Antibody Fv variants against a Ruminococcus DUF1934 protein

The starting design is an antibody Fv that lays its heavy-chain CDR-H3 against the strands of a DUF1934 domain-containing protein from Ruminococcus. All structures and outcomes here are computed rather than measured, and real binding may differ.

Target: MESVLITMKTRQITPDGDEETELMTTGTCEMRDDTLQLSYEDTDATGFAGSTTTIQVANESLVTILRTGTANSNLTLETGRKHFCLYQTPYGAMTIGVQAKRLLCELEESSGSVEMEYIIDMNANFLSENTITIHWKRQEPQENTKGTK

Starting design: VH: EVQLVESGGGLVQPGGSLRLSCAASGFTLSGHFMNWVRQAPGKGLEWVGEILDIYMDGTTHYAESVKGRFTISRDDSKNSLYLQMNSLKTEDTAVYYCARDNLKYFIFFGRRLGIGPWGQGTTVTVSS VL: DIVMTQTPLSLSVTPGQPASISCKSSQSVIFQGSRNYLNWVLQKPGQSPQRLIYEASNRASGVPDRFSGSGSGTDFTLKISRVEAEDVGVYYCMQVLTGHTFGQGTKLEIK

Structure prediction before any mutation:
């Protein structure tokens, strides 16, 4: 289990145009039997402070996103197969359908990335085409730069 | 640029009916929650009702003061929102605004809710 | 229904002085997670309402940084660090969690 800097960049394409978001956070990375696991604490910036998000990547074809804590969800992205998640809202539960068009995983010794292209629908209505890039990089022990003058 | 323009206000007698329109430009109206809000002369803002987006099956909700008398609908081909007002009462006299909810759907960031932009309003007067 | 209660209902401020408006909800405006479903709206004289603060503390685009929102759950505050003449109008808090309900409004005037 290693401390990592995680950068997530999303792009969402709808009939109204493109939207992009970015999150940088620290978390942990663990590799076990060809399954990568990334974990980070949610914050007010994600809207889920008090939760932990865990991303598992298996066999470069399956990604599981689990959030536990103040908010709970479990989502699976798999190329060639549509998966469903119940997403709770103040207006009721929504069924999110997600089908990955492409998953690309690149692993190096001190870093790695997962790129996903996927389609989201909600309650059986097409919402968007999406891209997410998740990059992590081992945080090397750094000299305390507070003393640098 | 996003714009909302209300129309259809006027003078109507108690018990009468009136239909308000809100023309949207710069966005696809059915992909957003839309609201009607009113303001009686010299009074504060009062929520009238909402219509949810197509992802929530266009479900409508109303304030108790108008439930059963008012109906919100939309016409996707005209990118327009409507408020049908029936059995009008003098207390329905107000400026009526439409407003867009800025709801976003993200896997990692949760839903965000905020209201605006607002139209310029259309005046309804219910008087004998 | 969630009831929103604002205090004060009227505020008269010397230009350059701070102003503070309280908003209390009858129940929490958080739905799972930590996001507050609370907005502040300004209606200037003769104008349509405009969004000022969303999610309790985020300034809408074009809003000066002298405006700040704070609070969580049921207790919220809007502050203007230094009131200017253009700030006159009626300020509303508004919950957007279930239906939408407004506070009574706070009228800000210049002394």
């Amino acid at each position: 289990m290693e401390s990592v800097l995680i950068t997530m960049k999303t792009r969402q394409i709808t009939p109204d145009g493109d939207e992009e978001t970015e999150l940088m956070t620290t978390g942990t990375c663990e590799m076990r039997d060809d399954t990568l696991q990334l974990s980070y604490e949610d914050t007010d910036a994600t809207g889920f402070a008090g939760s932990t998000t865990t991303i598992q990547v298996a066999n470069e074809s399956l990604v599981t996103i689990l959030r536990t804590g103040t908010a709970n969800s479990n989502l699976t992205l798999e190329t060639g197969r549509k998966h469903f998640c119940l997403y709770q809202t103040p207006y009721g539960a929504m069924t999110i359908g997600v089908q990955a068009k492409r998953l690309l995983c690149e692993l190096e010794e001190s870093s790695g990335s997962v790129e996903m292209e996927y389609i989201i629908d909600m309650n059986a209505n097409f919402l968007s085409e999406n891209t997410i890039t998740i990059h992590w990089k081992r945080q090397e022990p750094q000299e305390n730069t507070k003393g640098t003058k | 640029e996003v714009q909302l323009v209300e129309s259809g206000g006027g003078l109507v007698q108690p018990g009468g009916s009136l239909r308000l329109s809100c023309a949207a430009s710069g966005f696809t109206l059915s992909g957003h929650f839309m609201n009607w809000v009113r303001q009686a002369p010299g009074k504060g803002l009062e929520w009238v009702g909402e219509i949810l987006d197509i992802y929530m099956d266009g479900t409508t909700h109303y304030a108790e003061s108008v439930k059963g008398r008012f109906t919100i609908s939309r016409d996707d081909s005209k990118n327009s929102l409507y408020l049908q007002m029936n059995s009008l009462k003098t207390e329905d006299t107000a400026v009526y605004y439409c407003a867009r909810d800025n709801l976003k759907y993200f896997i990692f960031f949760g839903r965000r809710l905020g209201i605006g932009p607002w139209g310029q309003g259309t005046t309804v007067t219910v008087s004998s | 229904d969630i009831v929103m209660t604002q205090t004060p209902l009227s505020l008269s401020v010397t230009p350059g002085q701070p102003a503070s408006i309280s908003c209390k909800s009858s129940q929490s405006v958080i739905f799972q997670g930590s996001r507050n479903y609370l907005n502040w709206v300004l209606q200037k004289p003769g104008q349509s309402p405009q969004r000022l603060i969303y999610e309790a503390s985020n300034r809408a685009s074009g809003v000066p940084d002298r405006f700040s929102g704070s609070g969580s759950g049921t207790d919220f505050t809007l502050k203007i660090s230094r009131v200017e003449a253009e700030d006159v109008g009626v300020y509303y808090c508004m919950q957007v969690l279930t239906g939408h309900t407004f506070g009574q409004g706070t009228k800000l005037e210049i002394k």

Binder residues are marked HC (heavy chain) or LC (light chain), and unmarked residues belong to the target. Numbering is sequential along each chain.

In CDR-H3, HC I107, HC F108 and HC F109 cover a largely hydrophobic surface that includes M8, L23, I65, L75, Y118 and I132. CDR-H1 hydrogen bonds to D16, while HC Y55 in CDR-H2 rests against M122 and L127. Both chains gather around the target loop carrying P90 and Y91. Each candidate is built on and compared with the parent, the best design so far.

1. HC L52N with HC K104I gives a far poorer predicted binder. In the parent, HC L52 in CDR-H2 touches Y91, and HC K104 in CDR-H3 forms a salt bridge with E19. Losing nonpolar packing or charge pairing could be responsible, but the candidate has no reliable pose to settle the matter. The starting design remains the parent.

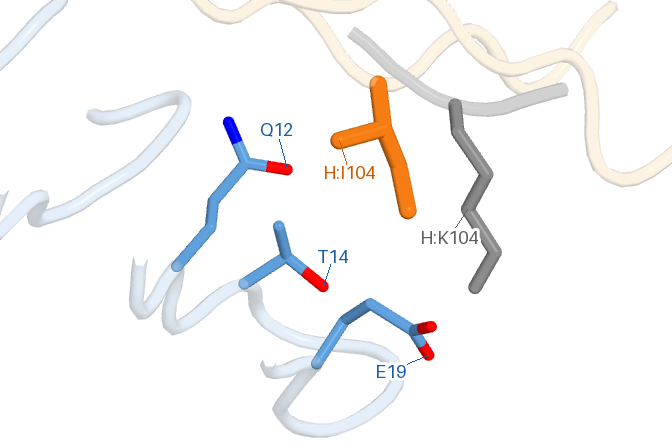
HC K104I is shown near Q12, T14 and E19, with the old side chain gray, the new one orange and target residues blue. Only one of the repeated predictions is pictured each time, with dashes for its possible hydrogen bonds; the discussion ignores those that don't recur across predictions.

2. HC F106N, in CDR-H3, is a predicted gain. The phenylalanine only grazes Q12, E19 and T21, whereas the asparagine hydrogen bonds to T10. A smaller side chain probably suits this polar stretch of strands better than a poorly packed ring. Nearby, HC Y105 gains contact with I120. This candidate becomes the parent.

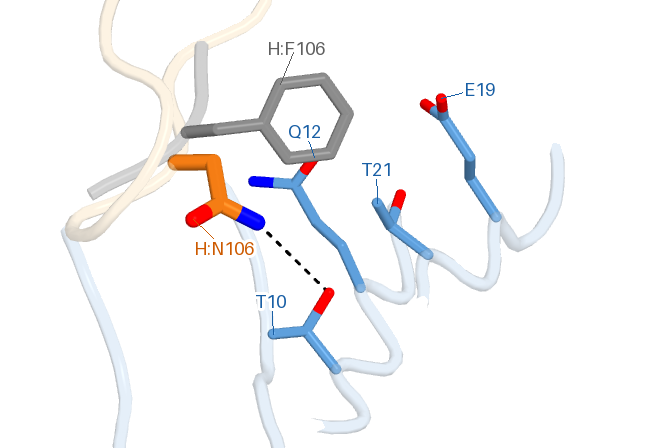
HC F106N is shown with target T10, Q12, E19 and T21.

3. With HC R112E and LC F31H, the modelled interface deteriorates. The charge reversal in CDR-H3 removes a salt bridge to E19, and the glutamate finds no lasting partner. In CDR-L1, histidine keeps the old ring's contacts with T89 and P90 but loses Q88. An acid near E19 is a plausible liability, though either substitution could contribute.

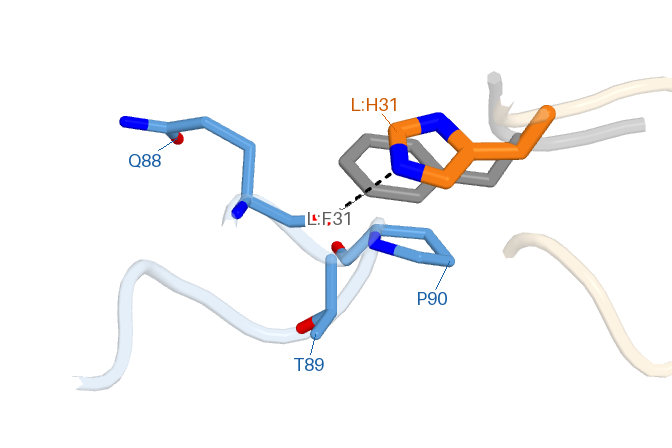
LC F31H is shown with target Q88, T89 and P90.

4. HC R111P, in CDR-H3, is computed to be neutral. The arginine's backbone hydrogen bond to Y87 gives way to proline packing against Y87 and T89. HC N106 and HC I107 gain backbone bonds to Y87 and R67 respectively, while HC Y105 exchanges I96 and I120 for M94. These trades appear to cancel, and the parent stays.

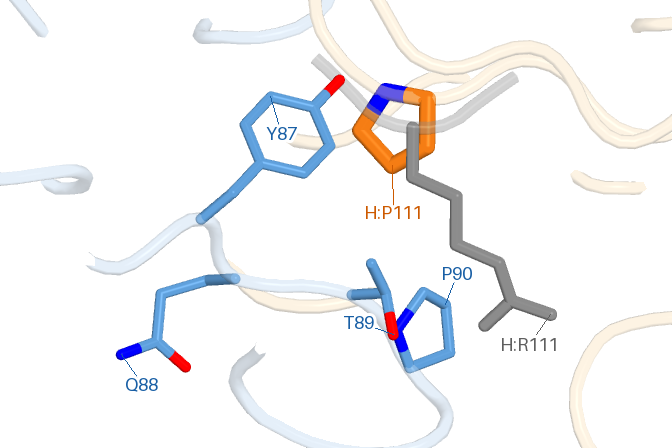
HC R111P is shown with target Y87, Q88, T89 and P90.

5. Pairing HC G31R with HC R111P yields a better predicted binder. Where the CDR-H1 glycine has no stable contact, arginine lies against P15, forms a salt bridge with D16 and hydrogen bonds to the backbone of F126 and L127. The proline again meets Y87 and T89. Since proline alone is neutral, the gain likely comes from arginine spanning these target segments, at least in this background. Both substitutions enter the parent.

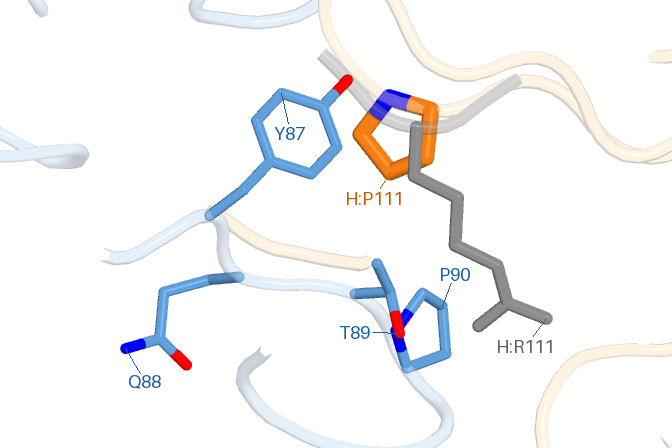
HC R111P appears beside target Y87, Q88, T89 and P90.

6. LC V96F leaves the prediction about the same. This CDR-L3 position hydrogen bonds to Y91 through its backbone with either residue, which may explain why a larger side chain adds little. Candidate 5 remains the parent.

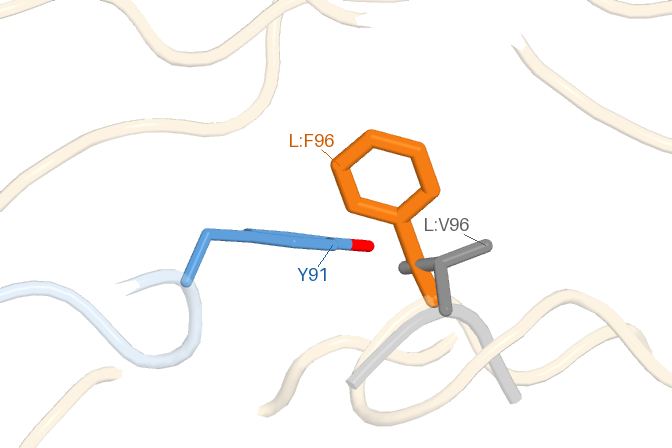
LC V96F is shown with target Y91.

7. HC G110A and LC F31Y together bring no predicted change. Alanine preserves the CDR-H3 backbone bond to T46 and adds packing against G47 and F48. The CDR-L1 tyrosine retains T89 and P90 but gives up Q88. Both modest enlargements seem tolerated, although opposing effects could be hidden, and neither is kept.

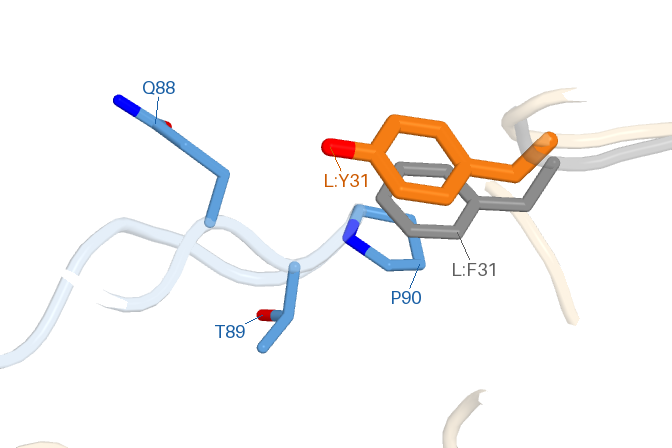
LC F31Y is shown with target Q88, T89 and P90.

8. HC R31V plus HC Y55L is a predicted loss. Valine touches M122 and N125 but cannot reproduce the arginine's salt bridge to D16 or its bonds to the target backbone. Leucine contacts T95 and M122, without the tyrosine's hydrogen bonds to N123 and F126. Other CDR-H1 contacts with D16 also disappear, suggesting that this polar network depends on one or both of the replaced residues.

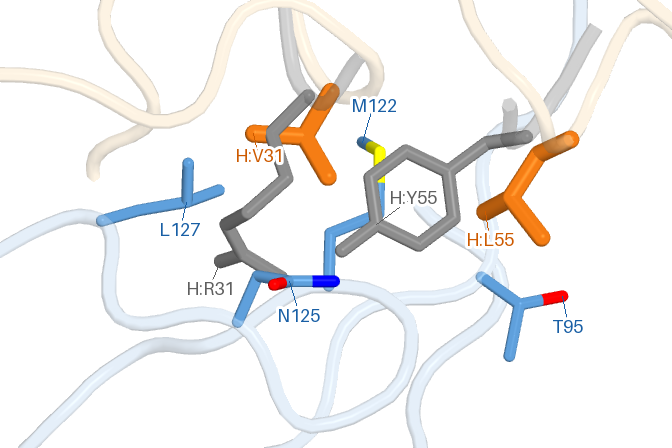
HC Y55L and HC R31V are shown with target T95, M122, N125 and L127, the old binder overlaid on the new pose.

9. The modelled interface holds level with HC N106S and LC R35N. Serine maintains the CDR-H3 backbone bond to Y87, so the asparagine side chain seems dispensable. In CDR-L1, the new asparagine still touches G47 but lacks the arginine's hydrogen bond to the A45 backbone. The parent is unchanged.

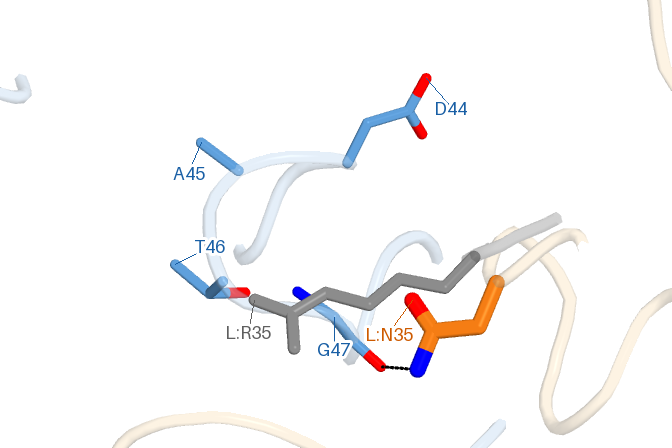
LC R35N is shown with target D44, A45, T46 and G47.

10. LC Y37N is neither a predicted gain nor a loss. Removing this CDR-L1 ring ends its contact with P90, while LC G33 gains a backbone bond to F48 and HC L52 returns to Y91. The ring's packing may be minor or compensated. The substitution is not carried forward.

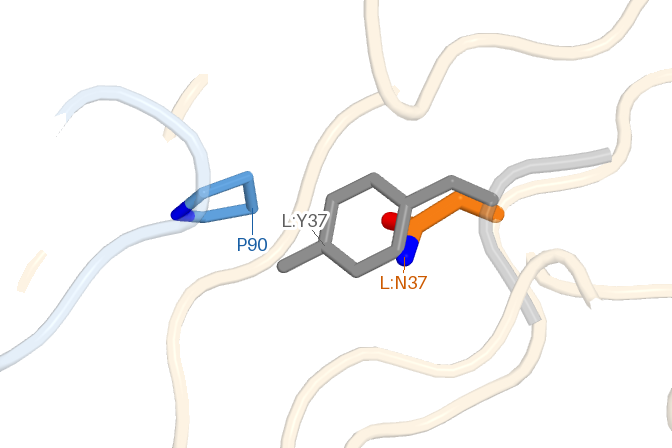
LC Y37N is shown with target P90.

11. HC N106L with HC I107P is computed to be roughly equal to the parent, which stays. Leucine keeps the backbone bond to Y87 and adds contact with Q12. Proline touches I120, replacing the isoleucine's packing against L75, I96 and Y118 and its backbone bond to R67. HC F108 now bonds to R67 instead, so CDR-H3 may absorb the change by rearranging.

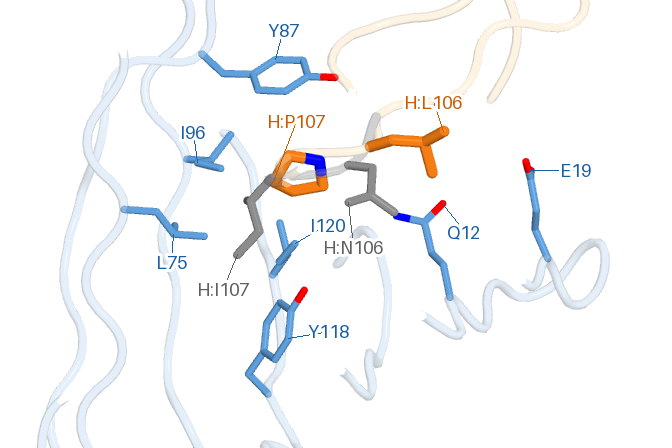
HC I107P and HC N106L are shown with target Q12, E19, L75, Y87, I96, Y118 and I120.

12. Combining HC Y55L and HC F108M is computed to be unfavorable. Leucine retains packing against M122, N125 and L127 but loses the hydrogen bonds to N123 and F126. In CDR-H3, phenylalanine reaches M8, I65 and I132, and methionine only I132. A flexible chain probably fills this hydrophobic site less well than a ring, but the cost cannot be assigned to either substitution alone.

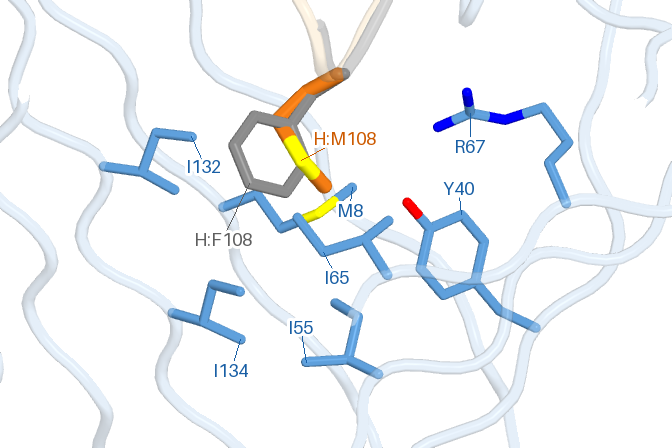
HC F108M is shown with target M8, Y40, I55, I65, R67, I132 and I134.

13. HC F33N makes little predicted difference. The CDR-H1 phenylalanine rests on Y91, which asparagine scarcely reaches, and LC V96 loses its bond to that residue. HC L52 picks up contact with Y91 and may compensate. The parent is retained.

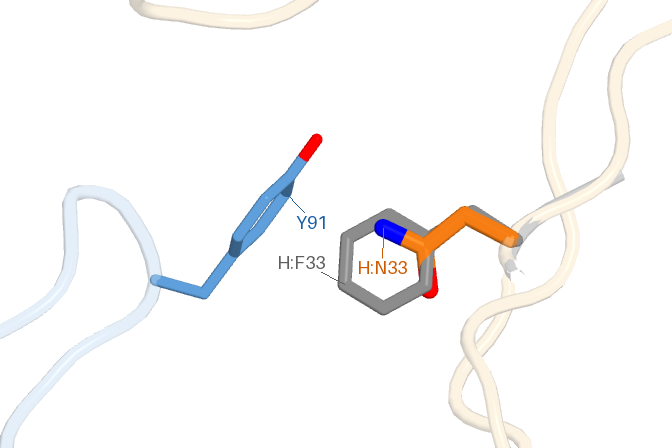
HC F33N is shown with target Y91.

14. HC P111L and HC L113W, both in CDR-H3, give a comparable predicted binder. Leucine keeps contact with Y87, adds a backbone bond to it and trades T89 for M122. Tryptophan extends the old Y91 contact to T89 and M94. However, the pose shifts and CDR-H1 loses contacts with P15 and D16, perhaps offsetting the added packing. Neither substitution is kept.

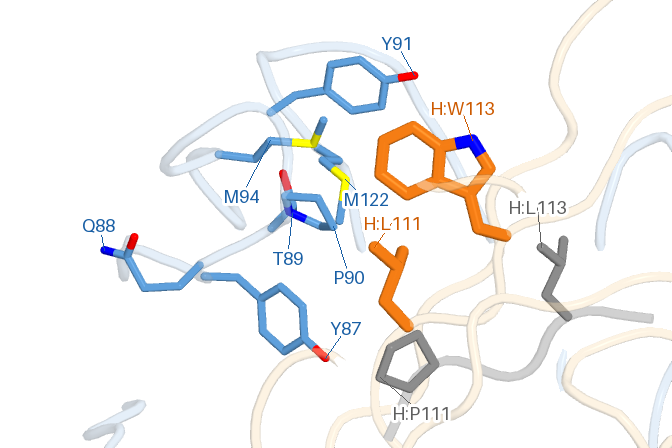
HC P111L and HC L113W are shown with target Y87, T89, Y91, M94 and M122.

15. HC G110V with HC R112W produces a poorer predicted binder. Valine touches F48 but loses the glycine's backbone bond to T46, and the bond from HC I107 to R67 also goes. Neither the parent's arginine nor the tryptophan holds a stable target contact. A branched side chain may distort CDR-H3 beside the target helix, though an indirect effect of tryptophan cannot be excluded.

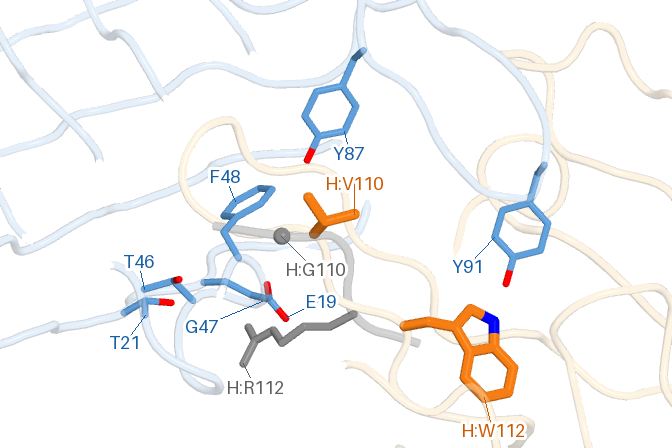
HC G110V and HC R112W are shown with target E19, T21, T46, G47, F48, Y87 and Y91.

Candidate 5 ranks best overall. It carries HC G31R, HC F106N and HC R111P, has a confidently modelled interface, and is a far better predicted binder than the start.

Final design: VH: EVQLVESGGGLVQPGGSLRLSCAASGFTLSRHFMNWVRQAPGKGLEWVGEILDIYMDGTTHYAESVKGRFTISRDDSKNSLYLQMNSLKTEDTAVYYCARDNLKYNIFFGPRLGIGPWGQGTTVTVSS VL: DIVMTQTPLSLSVTPGQPASISCKSSQSVIFQGSRNYLNWVLQKPGQSPQRLIYEASNRASGVPDRFSGSGSGTDFTLKISRVEAEDVGVYYCMQVLTGHTFGQGTKLEIK

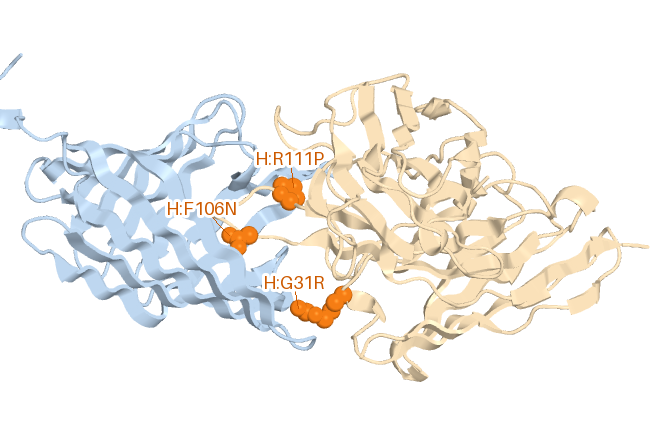
The final complex is shown with the target pale blue, the binder pale orange and the side chains that differ from the start as orange spheres.

Against this target, the predictions favor a hydrophobic CDR-H3 surface, formed by HC Y105, HC I107, HC F108 and HC F109 and supported by backbone bonds from the loop to T46, R67 and Y87. HC 106 does better with asparagine than phenylalanine, and serine or leucine appears acceptable in paired substitutions. HC 110 seems to suit glycine or alanine. Outside this loop, the favored arrangement has arginine at HC 31 linking D16 to the F126 and L127 backbone, with tyrosine at HC 55 supplying both packing and hydrogen bonds. Around P90 and Y91, HC 33, HC 111, LC 37 and LC 96 each tolerate a very different side chain.

The predictions disfavor candidates that remove the lysine facing E19 at HC 104, put an acid at HC 112, replace the rings at HC 55 or HC 108, or place valine at HC 31 or HC 110. Each of these cautions rests on a paired substitution, so the individual costs remain uncertain.